# Reading a Lysine-Rich Surface: Substitutions in a Three-Helix Minibinder

What makes a small protein sit well on a surface crowded with lysines? Our target is a glycosyltransferase, or perhaps one domain of it, and our binder is a 66-residue minibinder. Every structure and every verdict on binding here is a computed prediction, and none has been tested by experiment.

Target sequence: MILRKFWVKLIKTFKFLPQKFYVKHYYEYYTGKKLDYNNPIEFNQKLSWYKVFYRNPLLPKLVDKYAVREFVEEKIGKQYLNDCIGVYNSPKEIDWDKLPEKFVIKGVHGCNFNLVVTDKSKVNKTKANLKMYKWLNKNQYYRGGLEWAYKNVKPRLIIEQFMQDEITNDLIDYKFYCFDGEPKFLIAQSDTLGKYFYSLNWEEMPFGWKKKDPNKINKPTNFNELIDLSKKLSEGFPFVRVDFYSVNGSSVFGEMTFYPTDARKEFYPEKYNKIVGDYFKLPLI

Starting binder sequence: QKFTKSEIRTFYHIVKVLVEEYGKQHNQDFAVSMIDLIFSLMDKEELDELFDLMDSDGFDIDDDDE

Modelled complex:
Amino acid sequence: MILRKFWVKLIKTFKFLPQKFYVKHYYEYYTGKKLDYNNPIEFNQKLSWYKVFYRNPLLPKLVDKYAVREFVEEKIGKQYLNDCIGVYNSPKEIDWDKLPEKFVIKGVHGCNFNLVVTDKSKVNKTKANLKMYKWLNKNQYYRGGLEWAYKNVKPRLIIEQFMQDEITNDLIDYKFYCFDGEPKFLIAQSDTLGKYFYSLNWEEMPFGWKKKDPNKINKPTNFNELIDLSKKLSEGFPFVRVDFYSVNGSSVFGEMTFYPTDARKEFYPEKYNKIVGDYFKLPLI
Amino acid sequence: QKFTKSEIRTFYHIVKVLVEEYGKQHNQDFAVSMIDLIFSLMDKEELDELFDLMDSDGFDIDDDDE
């Protein structure tokens, strides 16, 4: 544990080195496997290649949690977007009195920049303010494994309406792994139910994360719509994960992710890392 | 004009007091305004140092309900 934190800090110190060098050693450290950029085989090896060589200029817009909304509206329509209460350059721009009882504050520019509020009257505004300033001072590219899409995303805050399915009292995330417009499988997950891998026929996949969760997640009534929307949003990208929610049977766009797990988390059984990697056709440079 | 390390440590202690003593319901607007002011005076490197002090001190700004 202490040696791991030291190695992570040491590796981050080397971020002044070429991205190609840093990403190779970051991948090899976390997985214990070799990365050959000339012949990546497994899914995470291809994702590591993707960080370095896939420079589609659209990516910074697509990973920005606010800017992505224009792309989503153009491709599938604004009815699939959650309500945006506001976008802010600083916490001092937020008028708390105008906020509803429930909402979510997010940093647009990275992962895990989230504050869920289910009762505004109980929020410690001072701690919330500090949290938001801390997020705004971070750059996801340098904070993580040099995920290029985030390098130039301007730090901002977005506040969105709180979402919860009224029957389950949960918000289940449906994460479609898509390869050039073709979803191959999804991960359905929530904080309360765990993470489950499903086919497009809602059958349990023969692979997943190493730790299996004991419950299951039921197929959403709008599943066929989610498949169709994921095809439309993923068309033209060698790989993208497209996330949706189902709220009372309605489809809601979540996010687009190009480097799931920062290319570190492997599938089990082991053979599926190559099998999933085979879906991922890297473009010629 | 850059702040010294001693001055940044002082700002951190002020922020800590604002959170612990004035972050209650009745004083939140004051605490938030003072934090906004303090952070408006600092550049990115100074803010990084303040947040590093916060992390090393184990000062909890997360309700940590992940």
């Amino acid at each position: 544990m202490i040696l791991r934190k030291f190695w992570v800090k040491l590796i981050k110190t080397f971020k002044f080195l070429p991205q190609k060098f840093y990403v190779k050693h970051y991948y090899e450290y976390y997985t214990g496997k070799k990365l050959d950029y000339n012949n990546p085989i497994e899914f995470n090896q291809k994702l590591s290649w993707y960080k370095v060589f896939y420079r589609n200029p659209l990516l910074p817009k697509l990973v920005d949690k606010y800017a992505v909304r224009e792309f989503v509206e153009e491709k599938i329509g604004k009815q699939y977007l959650n309500d945006c209460i506001g976008v802010y350059n600083s916490p001092k721009e937020i008028d708390w009195d105008k906020l509803p009882e429930k909402f979510v504050i997010k940093g647009v520019h990275g992962c895990n920049f989230n504050l869920v509020v289910t009762d505004k009257s109980k929020v410690n505004k001072t701690k919330a303010n500090l949290k938001m300033y801390k997020w705004l001072n971070k750059n996801q590219y340098y904070r993580g494994g040099l995920e290029w899409a985030y390098k130039n995303v301007k730090p901002r805050l977005i506040i969105e309406q709180f979402m919860q399915d009224e029957i389950t009292n949960d918000l289940i995330d449906y994460k479609f792994y898509c390869f050039d417009g073709e979803p191959k499988f999804l991960i359905a997950q929530s904080d309360t139910l765990g993470k489950y891998f499903y086919s497009l026929n809602w059958e349990e996949m023969p692979f997943g994360w190493k730790k299996k969760d004991p419950n299951k997640i039921n197929k959403p009534t709008n599943f066929n719509e989610l498949i169709d929307l994921s095809k439309k949003l993923s068309e033209g990208f060698p790989f993208v994960r497209v996330d949706f929610y189902s709220v009372n049977g309605s489809s809601v766009f979540g996010e687009m992710t190009f480097y799931p797990t920062d290319a570190r988390k492997e599938f089990y059984p082991e053979k599926y890392n190559k099998i999933v990697g085979d879906y991922f056709k890297l473009p010629l440079i | 004009q850059k702040f010294t390390k001693s001055e940044i440590r002082t700002f951190y202690h002020i922020v800590k007091v604002l959170v612990e003593e004035y972050g209650k319901q009745h004083n939140q607007d004051f605490a938030v305004s003072m934090i906004d002011l303090i952070f408006s005076l600092m550049d990115k490197e100074e803010l990084d140092e303040l947040f590093d002090l916060m992390d090393s001190d184990g000062f909890d700004i997360d309700d940590d309900d992940e």

How does the starting design sit? Three helices and a loop tail lean on a target patch running mainly from K122 to N137. From binder helix 1, V15 and V19 rest on target L130, with V19 also reaching T126 and K127. Helix 2 supplies Q28, which hydrogen-bonds to the backbone of K125, then A31, V32, I35, D36 and F39. Helix 3 brings F51 against Y133, K134 and N137, while D55 forms a salt bridge with K134. In the tail, I61 touches L130 and K131, and D62 pairs with K131. So the binder offers two things: nonpolar side chains for the greasy spots, and acids for the lysines.

## I61L

Does the exact shape of a nonpolar tail residue matter? I61 lies against target L130 and K131, and I61L keeps the size while moving the branch point.

The substitution is expected to leave affinity about where it was, so the working design stays as it is. L61 touches the same two residues, probably because both side chains are equally greasy and similar in bulk.

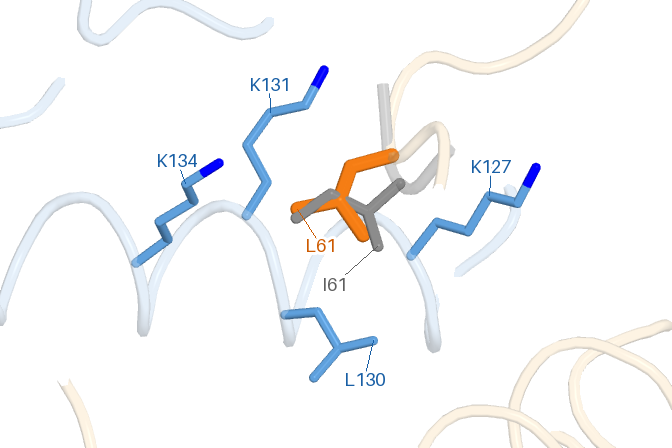
Close-up of I61L, with the old side chain in gray, the new one in orange and target residues K127, L130, K131 and K134 in blue. Each close-up shows one of several predicted models, with close polar atoms joined by dashes; some don't hold up in repeat predictions, and the text doesn't count them.

## Q25P + F51L

What if an aromatic ring on helix 3 becomes a smaller, non-aromatic side chain while a loop residue turns into proline? F51 packs against target Y133, K134 and N137; Q25 only grazes S121.

This design is expected to reduce affinity severely, and neither substitution is kept. The model places neither new side chain reliably, so there are no new contacts to read. Losing the ring beside Y133 and K134 may be part of the cost, but the pair cannot be separated.

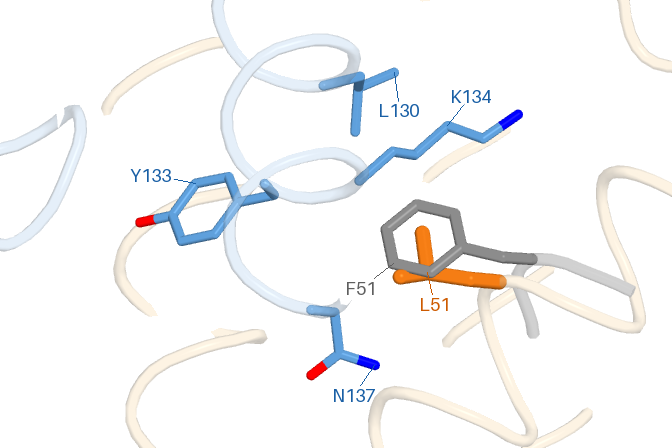
Close-up of F51L, with target residues L130, Y133, K134 and N137.

## L18R + F39Y

Can the helical face take more polarity? On helix 1, L18 makes only slight contact with target T126. On helix 2, F39 packs against L130 and Y133. L18R brings a positive charge, and F39Y adds a hydroxyl to the ring.

Affinity is expected to fall, and the working design is unchanged. Again the new side chains have no dependable placement. A polar hydroxyl may suit the nonpolar contact with L130 poorly, though L18R could equally be to blame.

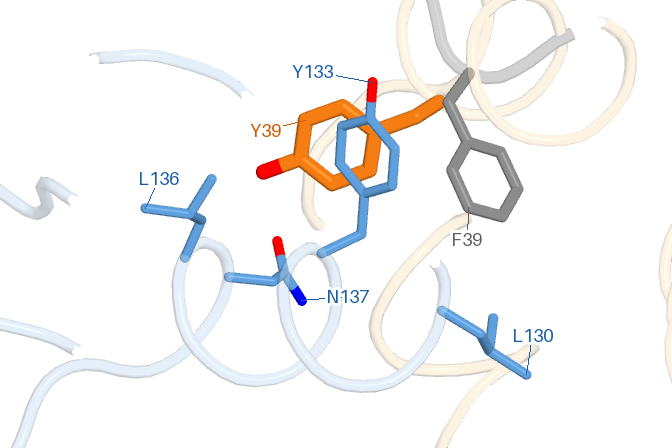
Close-up of F39Y, with target residues L130, Y133, L136 and N137.

## D63S + D64L

Does the tail need all its acids? D63 grazes target K127, and D64 has no steady contact at all. Here D63S and D64L remove two negative charges and add one nonpolar side chain.

The pair is expected to enhance affinity, and both substitutions are carried forward. S63 holds no steady contact, but L64 now packs against K127. Leucine can lie along the hydrocarbon part of a lysine, which may help; how much each substitution contributes is unknown.

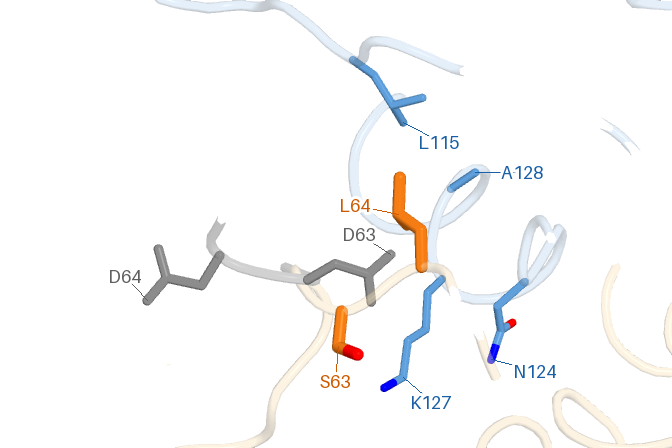
Close-up of D63S and D64L, with target residues L115, N124, K127 and A128.

## V19W + D36Y

What happens when two helix positions both receive large aromatics? V19 packs on target T126, K127 and L130. D36 hydrogen-bonds to N129 and Y133 and packs on Y133.

A steep loss is the prediction: this design is expected to reduce affinity greatly, and the working design stands. Neither aromatic settles into a trustworthy position. Tyrosine cannot replace the negative charge of D36, a plausible part of the loss, but V19W came along too.

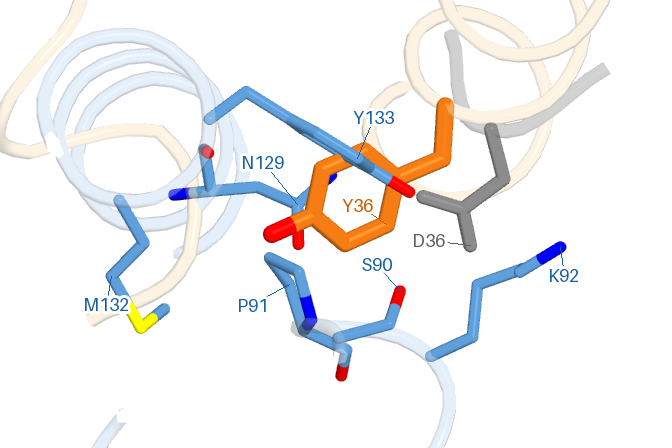
Close-up of D36Y, the variant laid onto the earlier design's pose, with target residues S90, P91, K92, N129, M132 and Y133.

## A31W + D60N

Is there room for something big where helix 2 carries a tiny alanine? A31 packs against target T126. In the tail, D60 lightly touches K127, and D60N removes its charge.

The design is expected to reduce affinity, so neither substitution is adopted. W31 makes less of T126 than alanine did, and N60 still only brushes K127. Elsewhere, binder K24 packs on N124 and Q28 bonds to the backbone of V123, but I35 loses L130, K44 loses its backbone hydrogen bond to N137, and binder D29 comes near target D97, a like charge. The bulk of tryptophan probably disturbs a close fit.

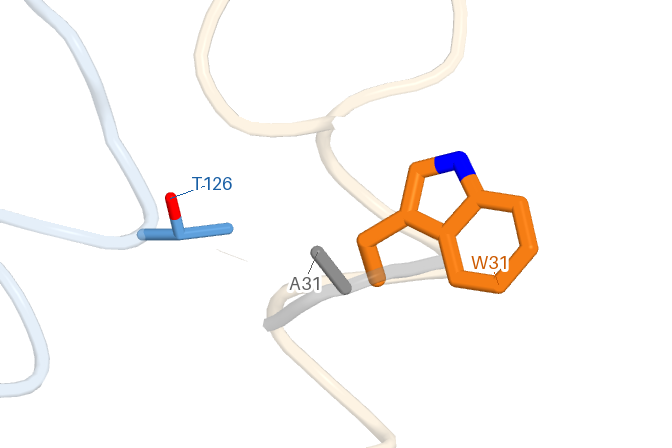
Close-up of A31W, with target residue T126.

## D48S + E66N

Can two acids at opposite ends of the contact give way to small polar residues? D48, on helix 3, hydrogen-bonds to target N137. E66, the last residue of the tail, only skims K122.

Together they are expected to enhance affinity, and both join the working design. N66 gains a backbone-to-backbone hydrogen bond with K122, side-chain bonds to N124 and the backbone of V123, and packing on N124. The other end pays: S48 barely meets N137, K44 loses its side-chain bond to that residue's backbone, and L47 no longer packs there. Asparagine's amide suits a polar loop, so N66 may outweigh those losses, though the pair was never split.

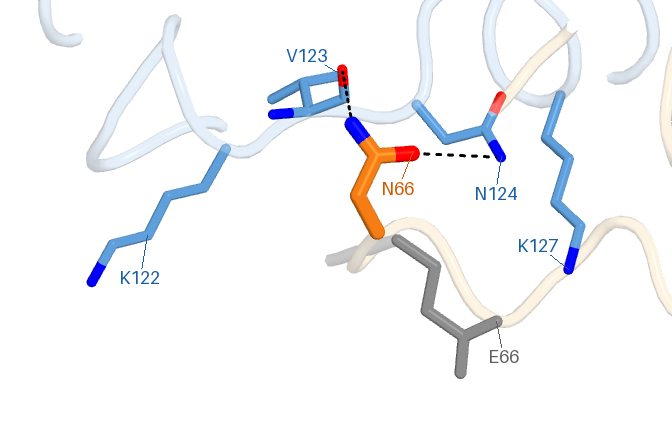
Close-up of E66N, with target residues K122, V123, N124 and K127.

## Q28K

What does one positive charge do next to a target lysine? Q28, on helix 2, packs on K125 and hydrogen-bonds to its backbone. Q28K is the only change.

It is expected to reduce affinity drastically, and glutamine remains. K28 gives up K125 and merely touches T126, while V32 loses its packing on N129. Repulsion between like charges is the likely reason.

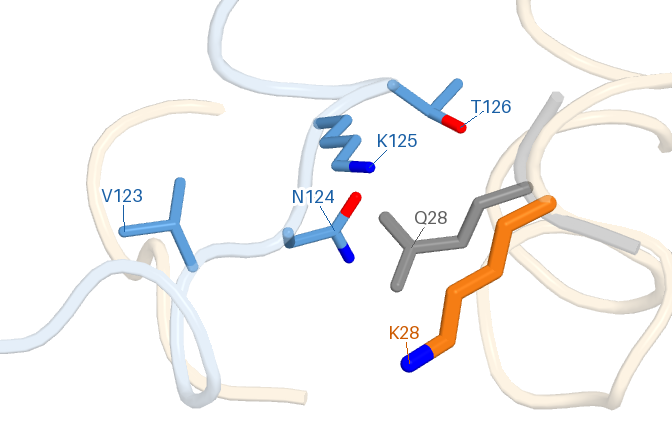
Close-up of Q28K, with target residues V123, N124, K125 and T126.

## Q28W + F51E

Would an aromatic serve better at position 28, and an acid at 51? Q28 still holds K125 by packing and a hydrogen bond, while F51 packs on target Y133 and K134.

The expected result is a severe reduction in affinity, and the working design keeps both original residues. No new contacts can be read with confidence. F51E trades a ring for a charge and Q28W gives up a compact amide; losing that amide's bond to K125 may matter, but the shares are unresolved.

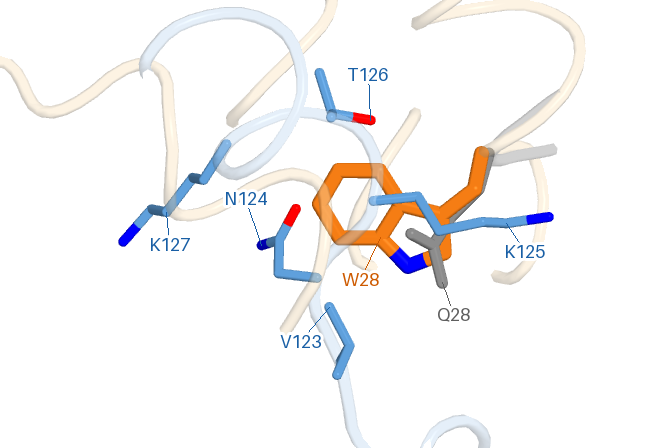
Close-up of Q28W, the variant laid onto the earlier design's pose, with target residues V123, N124, K125, T126 and K127.

## D55L + L64A

How much rests on one salt bridge and one tail leucine? D55, on helix 3, pairs with target K134. L64 packs on L115 and K127, and its backbone bonds to that of N124.

Changing both is expected to reduce affinity very strongly, so neither is retained. The replacements lack a reliable placement. Leucine cannot form a salt bridge with K134, a likely contribution, although L64A also shortens a side chain that was in contact.

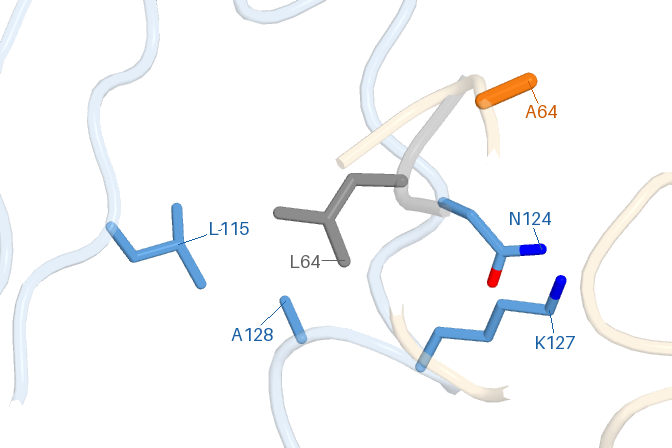
Close-up of L64A, the variant laid onto the earlier design's pose, with target residues L115, N124, K127 and A128.

## K24H + F51Y

If the ring at position 51 stays but gains a hydroxyl, is that a bargain? F51 packs on target Y133 and K134. K24, in a loop, just touches N124 and becomes histidine.

Affinity is expected to drop, and the substitutions are left behind. Yet Y51 keeps both packing partners and adds hydrogen bonds to the backbones of L130 and K134, while L47 and S48 regain N137. Only H24's slight contact disappears. The contacts do not explain this result.

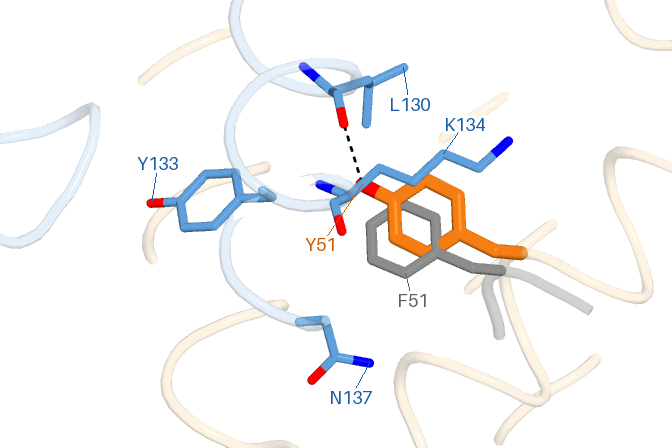
Close-up of F51Y, with target residues L130, Y133, K134 and N137.

## Q28R + K44R

Does arginine fare differently from lysine at position 28? Q28 keeps its packing and hydrogen bond at target K125. On helix 3, K44 packs on N137 and bonds to it through its own backbone; K44R preserves the charge.

The pair is expected to reduce affinity profoundly, and the working design does not move. Neither arginine is placed reliably. A positive charge facing K125 is again the natural suspect, as with Q28K.

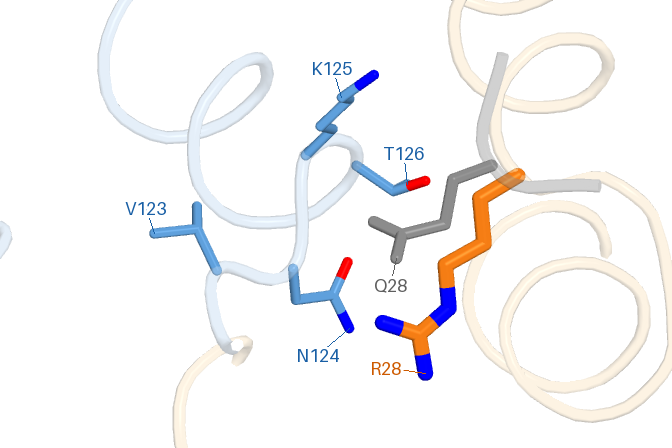
Close-up of Q28R, with target residues V123, N124, K125 and T126.

## K44R + L64M

And if K44R returns with a different partner? K44 has the same contacts with target N137, and L64 still packs on L115 and K127, with its backbone bonded to N124.

No real change in affinity is expected, and the working design carries on. R44 repeats lysine's contacts, while M64 keeps leucine's and adds A128. Similar charge at one site and similar greasiness at the other probably account for the tie. It also makes Q28R the likelier source of the previous design's loss.

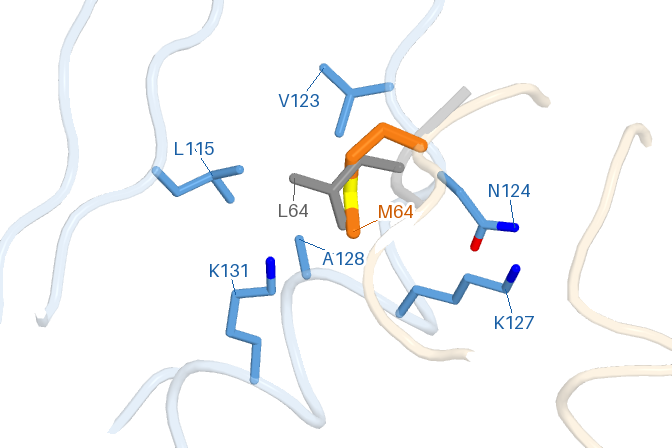
Close-up of L64M, with target residues L115, V123, N124, K127, A128 and K131.

## L47V

Can a smaller nonpolar residue do more than a larger one? L47, on helix 3, scarcely touches target N137, and L47V is made alone.

It is expected to enhance affinity, and valine enters the working design. V47 packs on N137, S48 hydrogen-bonds to the same residue, and I35 reaches T126. Valine's smaller size may allow a closer fit here.

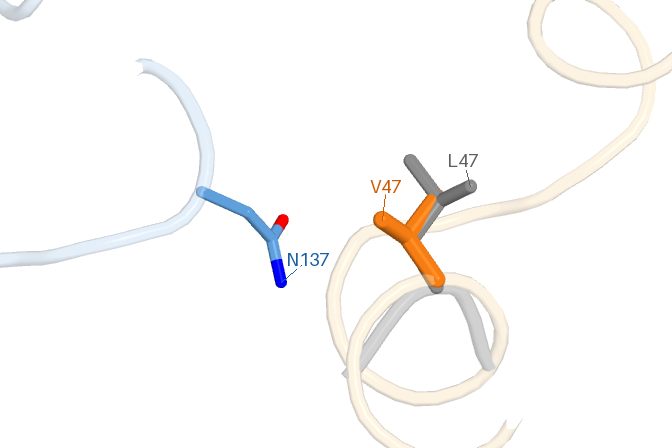
Close-up of L47V, with target residue N137.

## L64N

Is the tail's nonpolar contact really needed? L64 now packs on target L115, K127 and A128, with its backbone bonded to N124. L64N replaces it with a polar side chain.

Affinity is expected to stay much the same, so leucine remains. N64 hardly touches N124, and binder D60 loses a salt bridge with K127. The contacts would suggest a cost, but the prediction shows none, so the packing seems helpful at most, not essential.

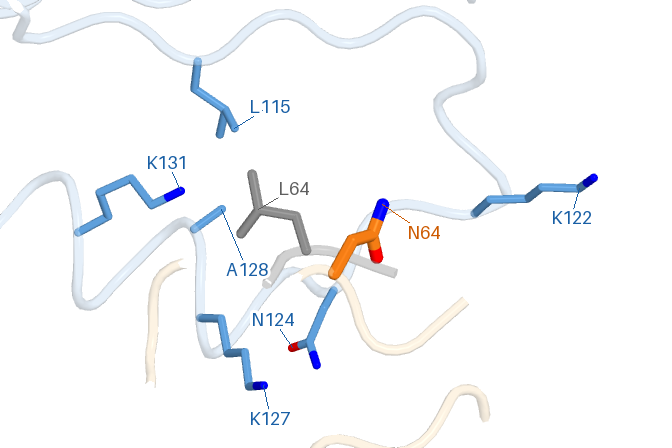
Close-up of L64N, with target residues L115, K122, N124, K127, A128 and K131.

## The Design That Emerges

The best design overall carries L47V, D48S, D63S, D64L and E66N, and is expected to bind far more strongly than the starting one.

Final binder sequence: QKFTKSEIRTFYHIVKVLVEEYGKQHNQDFAVSMIDLIFSLMDKEEVSELFDLMDSDGFDIDSLDN

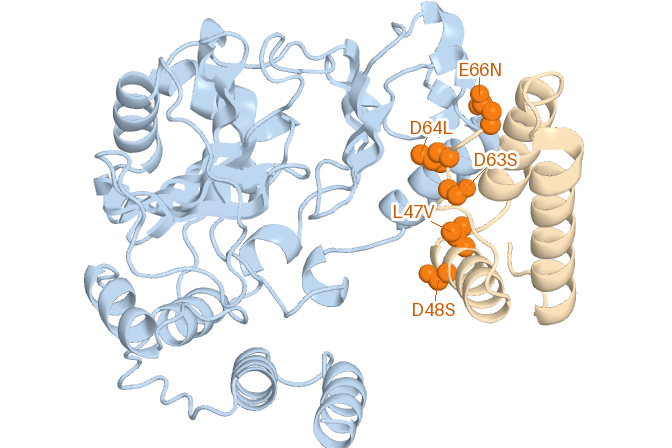
The whole final complex, target in pale blue and binder in pale orange, with the side chains that differ from the start shown as orange spheres.

## What This Target Wants from a Binder

Which positions carry the interface? The predictions favor a nonpolar core, with V15, V19, V32, I35 and F39 lying over the target helix around L130 and Y133. Position 28 gives the clearest lesson: keep the neutral glutamine at K125, because lysine alone is predicted to be very costly, and the designs with arginine or tryptophan fare no better.

Where do acids belong? Opposite lysines they can actually reach: D55 at K134, D62 at K131, D60 at K127 and D29 at K125. Removing D55 coincides with a large predicted loss, even though position 64 accepts leucine, methionine or asparagine about equally. Acids without firm partners look expendable, since losing D63 and D64 together is favored.

What suits the edges? Near N137, valine at 47 is favored on its own, beside serine at 48. At the tail's end, asparagine at 66 meets the polar K122–N124 stretch, though its benefit was seen only together with D48S. At 51, phenylalanine remains the safest choice: leucine, glutamate and tyrosine all appeared in weaker designs, each with a partner that may share the blame. Large aromatics at 19, 31 and 36 are best avoided on the same cautious terms.